Mutational analysis of a minibinder against Cyclonatronum MazF

The binder covers a largely hydrophobic, leucine-rich patch on the target, bordered by loops that carry lysines and exposed backbone groups. The target is MazF (transcriptional modulator of MazE/toxin) from Cyclonatronum, and the binder is a 72-residue miniprotein. All structures and binding outcomes described here are computed predictions, not measurements.

Target sequence: MFKGDIVLIPLSYPNRSDDKMKLVPALILSEDDGAVTVSFISTNTEEQEPCDLILHPKKGNGLKVRSVVRLNKIITIEKSFMLGRLGTLSTREMRELNLRLLELFDLAL

Starting binder sequence: MEEFLIEVEMPPEEARRFIARTARVLGVGDPEEVYREMAEYARAGRPSPPGIFENLVLAYDPERNVYIIRIR

This is the structural model for those sequences.
Amino acid sequence: MFKGDIVLIPLSYPNRSDDKMKLVPALILSEDDGAVTVSFISTNTEEQEPCDLILHPKKGNGLKVRSVVRLNKIITIEKSFMLGRLGTLSTREMRELNLRLLELFDLAL
Amino acid sequence: MEEFLIEVEMPPEEARRFIARTARVLGVGDPEEVYREMAEYARAGRPSPPGIFENLVLAYDPERNVYIIRIR
């Protein structure tokens, strides 16, 4: 599993009476030997932020609806929690991701 | 009302591994039993049993012999 892969991960809600985990899509931003760093994917586009990455449905990325990657919502999880790859970004989408990451982190080229 | 975020087609063996892994990671029943039950419903054209996964549904296309993984 590599940067640009769209994966399914389990998340638990902070709820005392519901221990079930919800399955959420996420975009891999980086990986090392035992962990991956990801951003969450959402369909709620009304609260879009400047650094959000917009993804459109494509066969290669597995999305059915126009979605946003919340690049400012980042977590690192162990690879053993990843359930599977649902798709991967195209070369064009990967370039846009990288530009948004440069902007988010205030990096100069 | 039945919008899905994700829809992915998988060959039967890939779908089996995916569902079984999901069940194992989530701690929901026996992984192979979960897959067999969901596959049985999908092959019969029935909605996945409620209460196994909150937002994962399995469907089957017999013409192409593929499972369809849907996340809502």
């Amino acid at each position: 599993m590599f940067k640009g892969d769209i994966v399914l991960i389990p998340l638990s809600y902070p709820n005392r009476s519901d221990d079930k985990m919800k399955l959420v899509p996420a975009l891999i931003l980086s990986e090392d030997d035992g962990a991956v760093t990801v951003s969450f994917i959402s369909t709620n586009t009304e609260e879009q932020e400047p650094c959000d990455l917009i993804l459109h449905p494509k066969k290669g990325n597995g999305l059915k609806v126009r979605s946003v990657v919340r690049l400012n919502k980042i977590i690192t999880i162990e690879k053993s929690f990843m359930l599977g790859r649902l798709g991967t970004l195209s070369t064009r989408e990967m370039r846009e991701l990288n530009l948004r990451l440069l902007e988010l982190f205030d990096l100069a080229l | 009302m039945e919008e899905f975020l994700i829809e992915v087609e998988m060959p039967p063996e890939e779908a089996r591994r995916f569902i079984a892994r999901t069940a194992r990671v989530l701690g929901v029943g026996d992984p192979e039993e979960v897959y067999r039950e969901m596959a049985e419903y999908a092959r019969a054209g029935r909605p996945s049993p409620p209460g196994i996964f909150e937002n994962l549904v399995l469907a089957y296309d017999p013409e192409r012999n593929v499972y369809i993984i849907r996340i809502r």

At the start, the binder's first strand forms backbone hydrogen bonds with target Gly62 and Lys64, while its first helix lies across target Leu8, Leu23, Phe81 and Leu83. Each trial is built on, and compared with, the best design so far, called the current lead.

Trial 1. Binder arginine 21, in the first helix, is mutated to methionine. The arginine hydrogen-bonds to the backbone of target Ser80 and Met82 and rests against Leu83. Predicted affinity decreases. The mutant cannot be placed reliably on the target, but a likely cause is that methionine's side chain cannot donate those hydrogen bonds.

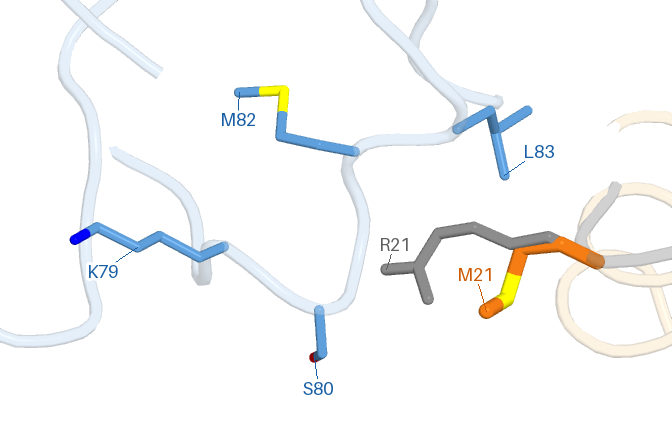
Arginine 21 to methionine near target Ser80, Met82 and Leu83, with the old side chain gray, the new one orange and target residues blue. Throughout, dashed lines are the polar contacts of just the one model drawn; the discussion ignores those that don't recur across predictions.

Trial 2. Binder leucine 5 is changed to valine and leucine 26 to asparagine. Leu5, in the first strand, touches target Pro25 and Thr43 and pairs with the Lys64 backbone; Leu26, in the first helix, contacts target Pro10, Met21 and Leu23. The design ranks worse, and its position on the target is uncertain. Both mutations remove nonpolar surface, so either could be responsible.

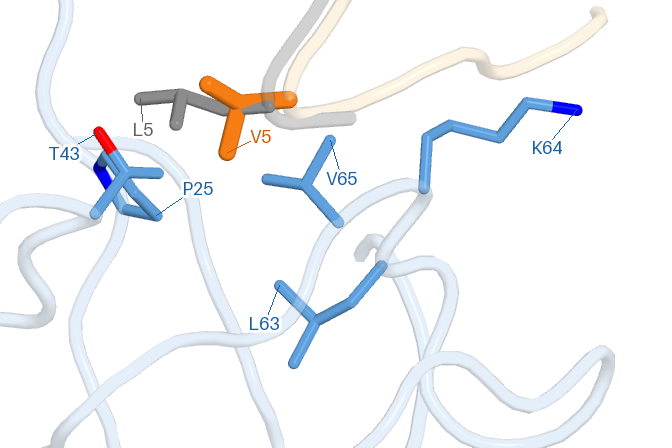
Leucine 5 to valine beside target Pro25, Thr43 and Lys64.

Trial 3. The binder mutations are phenylalanine 4 to valine and phenylalanine 18 to methionine. Loop residue Phe4 only grazes target Lys64 and Val65, while Phe18, in the first helix, sits on target Leu8, Leu83 and Gly84. Predicted affinity rises sharply, and this design becomes the current lead. Val4 contacts target Lys64, and Met18 retains target Leu8 and Gly84. Binder Phe53 now reaches target Leu23, while binder Leu26 leaves target Pro10. Flexible methionine may fit the patch more easily than a rigid ring, although this trial cannot separate the two mutations.

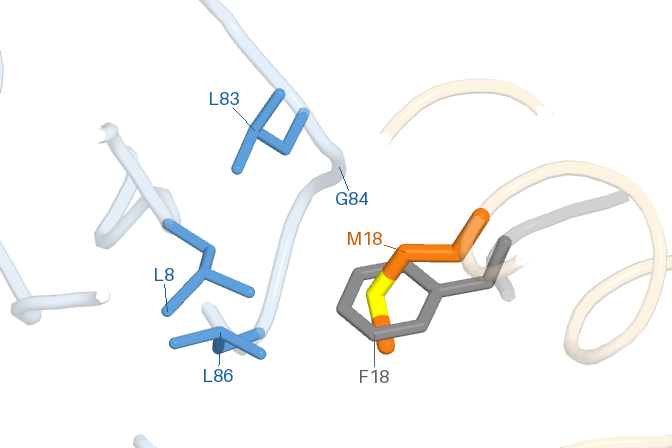
Phenylalanine 18 to methionine beside target Leu8, Leu83 and Gly84.

Trial 4. Binder leucine 5 is mutated to glutamine and valine 25 to isoleucine. The Leu5 side chain meets target Pro25 and Thr43, and Val25, in the first helix, meets target Phe81 and Leu83. Predicted binding is much weaker. Gln5 adds a hydrogen bond to target Thr43 but loses Pro25, while Ile25 keeps the partners of valine. Crowding by the larger isoleucine or the lost proline contact could account for the result.

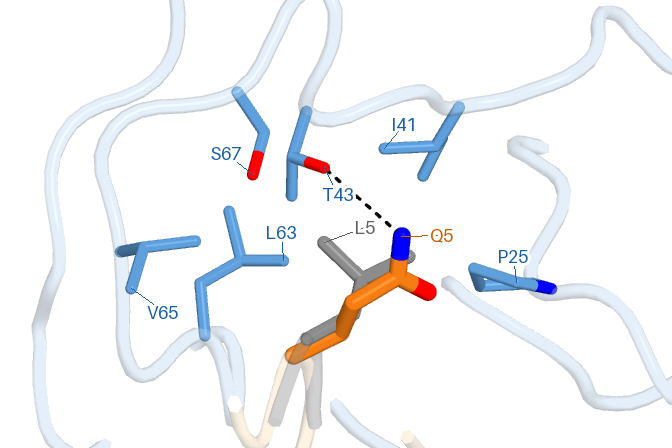
Leucine 5 to glutamine near target Pro25, Thr43 and Val65.

Trial 5. Binder glutamate 54, a loop residue in marginal contact with target Tyr13 and Lys20, is shortened to aspartate. Predicted affinity is essentially unchanged, and the mutation is not kept. Asp54 forms a salt bridge with target Lys20, which may be worth little where water competes for both charges.

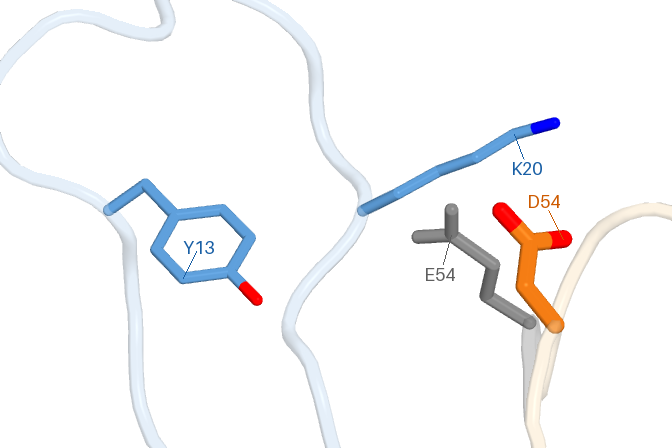
Glutamate 54 to aspartate with target Tyr13 and Lys20.

Trial 6. Binder glutamate 3, which brushes target Thr43 from the N-terminal loop, is mutated to lysine. The design ranks about level with the current lead, which stays. Lys3 makes equally slight contact, suggesting that charge matters little here. Binder Ile6 and Glu54 gain contacts with target Gly62 and Lys20, respectively, to no evident benefit.

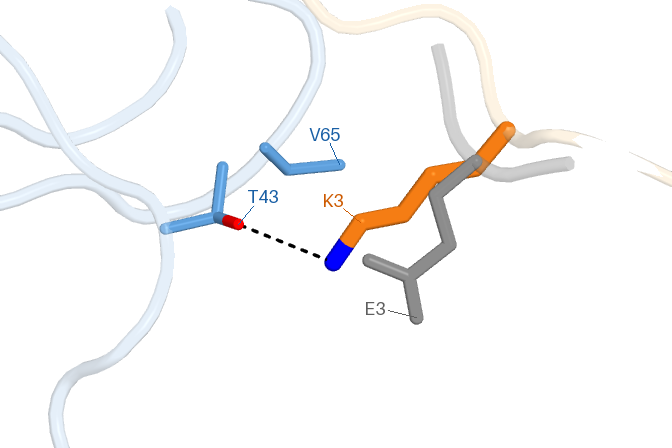
Glutamate 3 to lysine with target Thr43 and Val65.

Trial 7. Binder threonine 22, which faces target Leu23 and Leu83 from the first helix, is changed to leucine. Predicted affinity falls steeply. No dependable arrangement of the complex emerges, so the cause is uncertain; leucine may be too bulky to let the helix sit against the target.

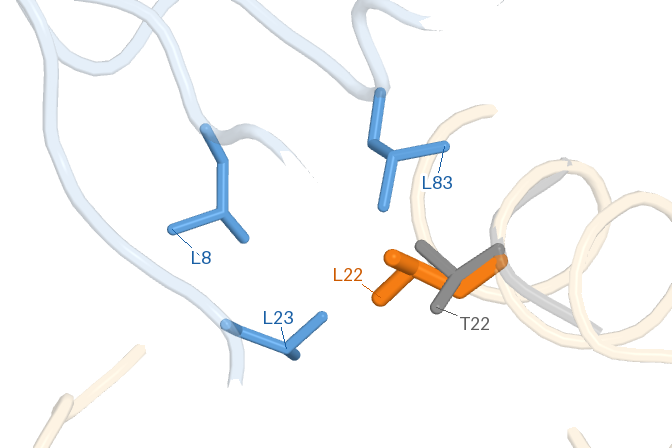
Threonine 22 to leucine among target Leu8, Leu23 and Leu83.

Trial 8. Binder phenylalanine 53, a loop residue lying against target Leu23, is mutated to aspartate. This is predicted to impair binding. Asp53 touches target Lys22 and forms a backbone hydrogen bond with target Met21, and the binder shifts. It gains contacts with target Pro10, Met21 and Ser42, but binder Val4 and Ile6 leave target Lys64 and Leu63, and the backbone bond to target Gly62 breaks. The gains apparently fail to offset a lost hydrophobic contact and a loosened strand.

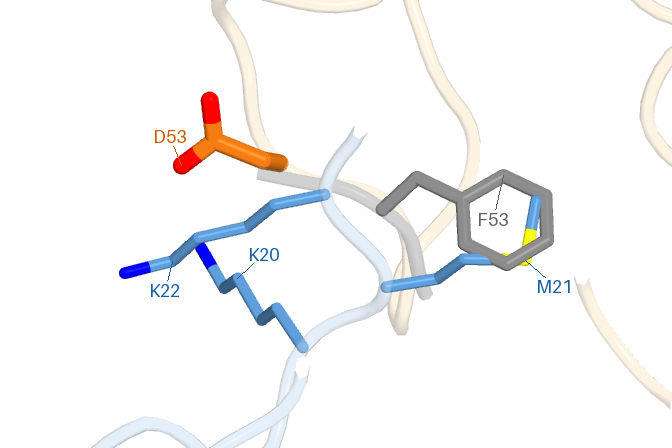
Phenylalanine 53 to aspartate near target Lys20, Met21 and Lys22, with the old binder superimposed on the new pose.

Trial 9. Binder isoleucine 6, in the first strand, is mutated to alanine. The isoleucine contacts target Pro25, Leu63 and Leu86. Predicted affinity increases, and Ala6 joins Val4 and Met18 in the current lead. Alanine retains only target Leu63; binder Met18 gains target Leu83, and binder Phe53 loses target Leu23. The contacts do not readily explain the gain, though a smaller residue may let the strand and helix settle more comfortably.

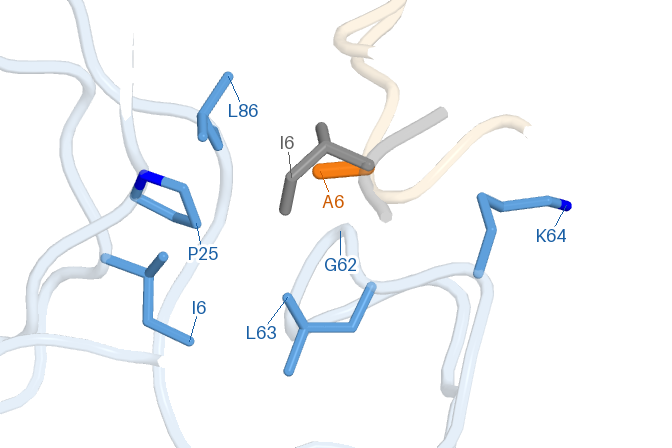
Isoleucine 6 to alanine near target Pro25, Leu63 and Leu86.

Trial 10. Binder glutamate 3, now resting on target Val65, is changed to arginine. Predicted binding is about the same, so the current lead stands. Arg3 keeps that contact, again suggesting indifference to charge at this position.

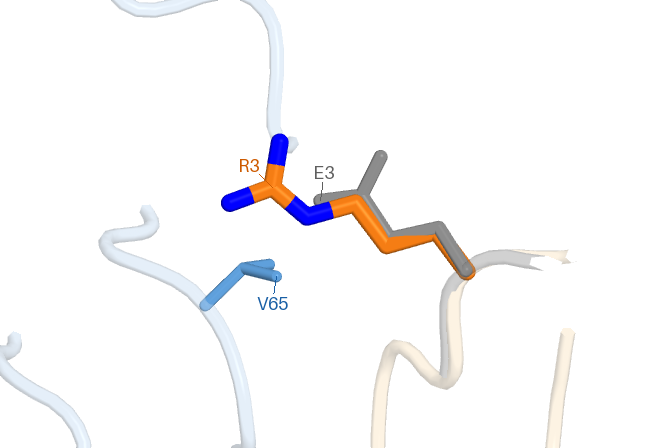
Glutamate 3 to arginine beside target Val65.

Trial 11. Binder glutamate 54 and asparagine 65 are both mutated to aspartate. Glu54 skims target Lys20, Met21 and Lys22, and Asn65, in the third strand, has no consistent target contact. The ranking hardly moves, and neither mutation is retained. Asp65 stays off the interface, while Asp54 again forms a salt bridge with target Lys20 that seems to add little.

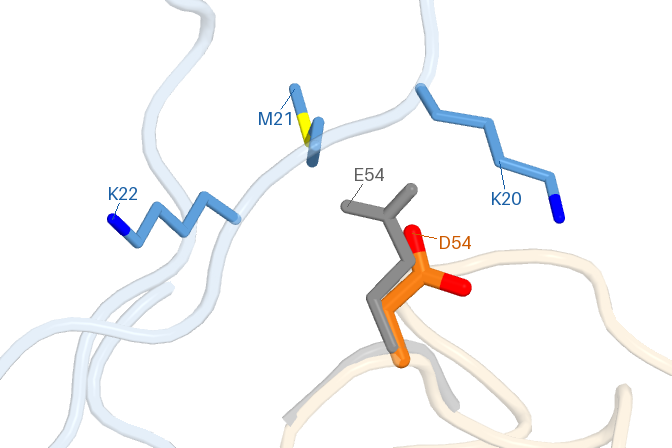
Glutamate 54 to aspartate near target Lys20, Met21 and Lys22.

Trial 12. Binder valine 25, in contact with target Phe81 and Leu83, is mutated to leucine. The design ranks far worse. Leu25 touches the same residues, but binder Met18 loses target Gly84. A larger side chain may lever the helix away, which would also fit the result with isoleucine in trial 4.

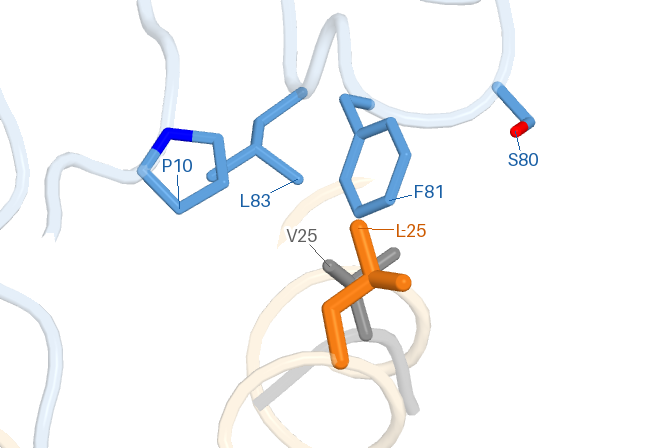
Valine 25 to leucine near target Pro10, Phe81 and Leu83.

Trial 13. The binder mutations are glutamate 7 to threonine and asparagine 55 to tyrosine. Glu7, in the first strand, pairs with the backbone of target Gly62 and forms a salt bridge with Lys64; loop residue Asn55 hydrogen-bonds to the backbone of target Leu23. Predicted affinity decreases greatly. Thr7 keeps the backbone pairing but not the salt bridge, and Tyr55 leans on target Leu23 while bonding to the Met21 backbone instead. Despite new contacts elsewhere, binder Met18, Val25 and Leu26 lose target Leu83, Phe81 and Leu23, respectively. The missing charge pair and the disturbed helix may both contribute.

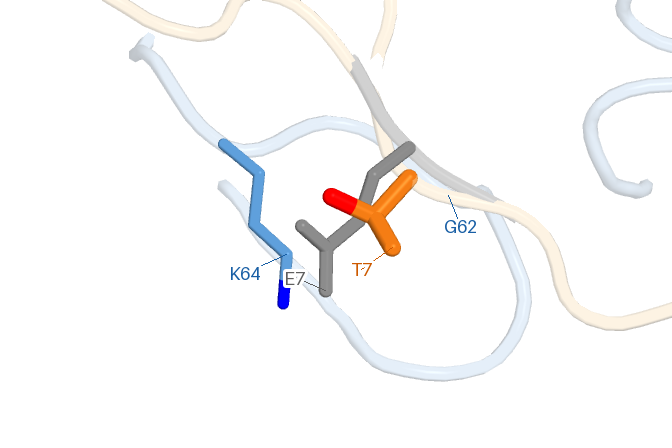
Glutamate 7 to threonine with target Gly62 and Lys64.

Trial 14. Binder asparagine 55, bonded to the backbone of target Leu23, is changed to proline. Predicted binding is weaker. Pro55 touches target Leu23 but cannot donate a hydrogen bond. As in trial 13, binder Met18 loses target Leu83 and binder Val25 trades target Phe81 for Pro10, suggesting that the asparagine helps position the helix.

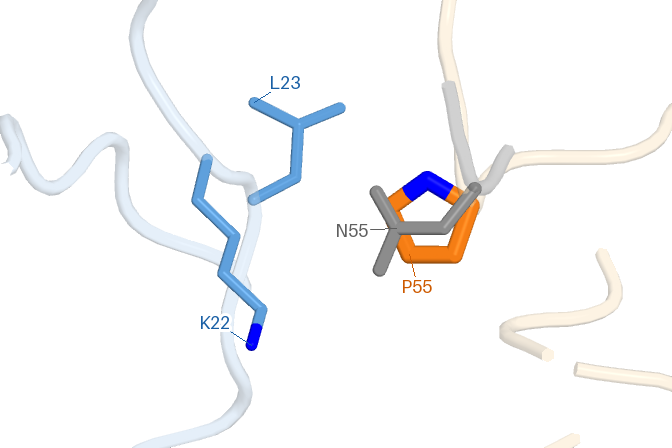
Asparagine 55 to proline with target Lys22 and Leu23.

Trial 15. Binder leucine 5, which contacts target Thr43 and pairs with the Lys64 backbone, is mutated to glutamate. Predicted affinity holds roughly steady, and leucine is kept. Glu5 preserves both interactions and adds a hydrogen bond to target Thr43, while binder Met18 loses target Leu83. Leu5 no longer reaches target Pro25 in the current lead, so a polar replacement may have less to lose than in trial 4, or that earlier decrease may stem mainly from Ile25.

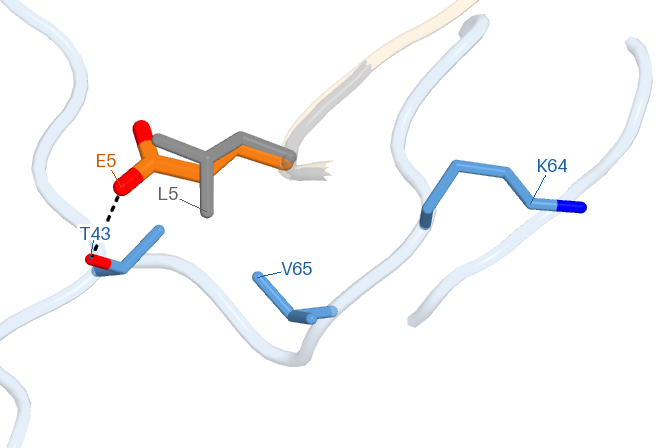
Leucine 5 to glutamate near target Thr43, Lys64 and Val65.

Trial 16. Binder methionine 18, lying on target Leu8, Leu83 and Gly84, is returned to phenylalanine. Predicted affinity falls. Phe18 touches the same residues and binder Ile71 gains target Leu23, but binder Arg21 loses target Leu83. This isolates a preference for methionine, perhaps because the ring disturbs neighboring side chains.

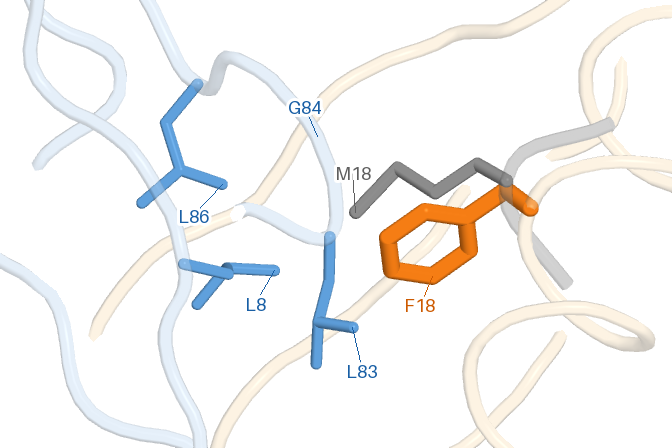
Methionine 18 to phenylalanine beside target Leu8, Leu83 and Gly84.

The best design overall is that of trial 9, carrying phenylalanine 4 to valine, isoleucine 6 to alanine and phenylalanine 18 to methionine. It ranks far better than the start, and its interface is predicted with confidence.

Final binder sequence: MEEVLAEVEMPPEEARRMIARTARVLGVGDPEEVYREMAEYARAGRPSPPGIFENLVLAYDPERNVYIIRIR

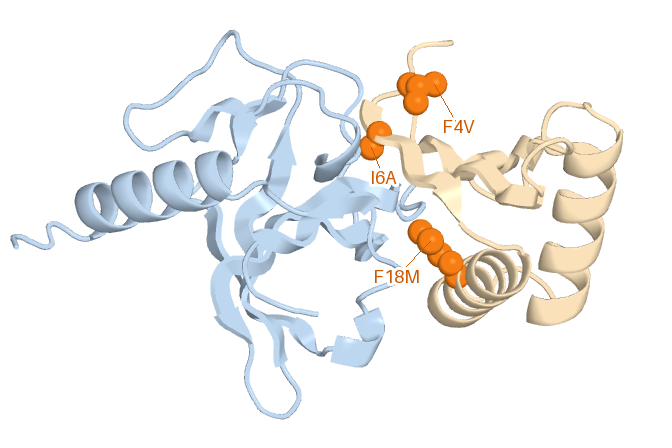
The final complex, with the target pale blue, the binder pale orange and the side chains that differ from the start as orange spheres.

Against this target, the predictions favor a helix that covers the hydrophobic patch with closely fitted side chains: flexible Met18, compact Thr22 and Val25, and probably nonpolar Leu26. Around the patch, they favor hydrogen-bond donors to the target backbone, with binder Arg21 reaching target Met82 and binder Asn55 reaching target Leu23. The first strand does best paired with target Gly62 and Lys64 and carrying small Ala6; the salt bridge from binder Glu7 may help but is not tested alone. Binder positions 3, 5 and 54 tolerate the charged replacements tried, without predicted gain. The changes to avoid, on these predictions, are added bulk at binder positions 6, 18, 22 and 25, aspartate at 53, and loss of the hydrogen bonds from 21 and 55.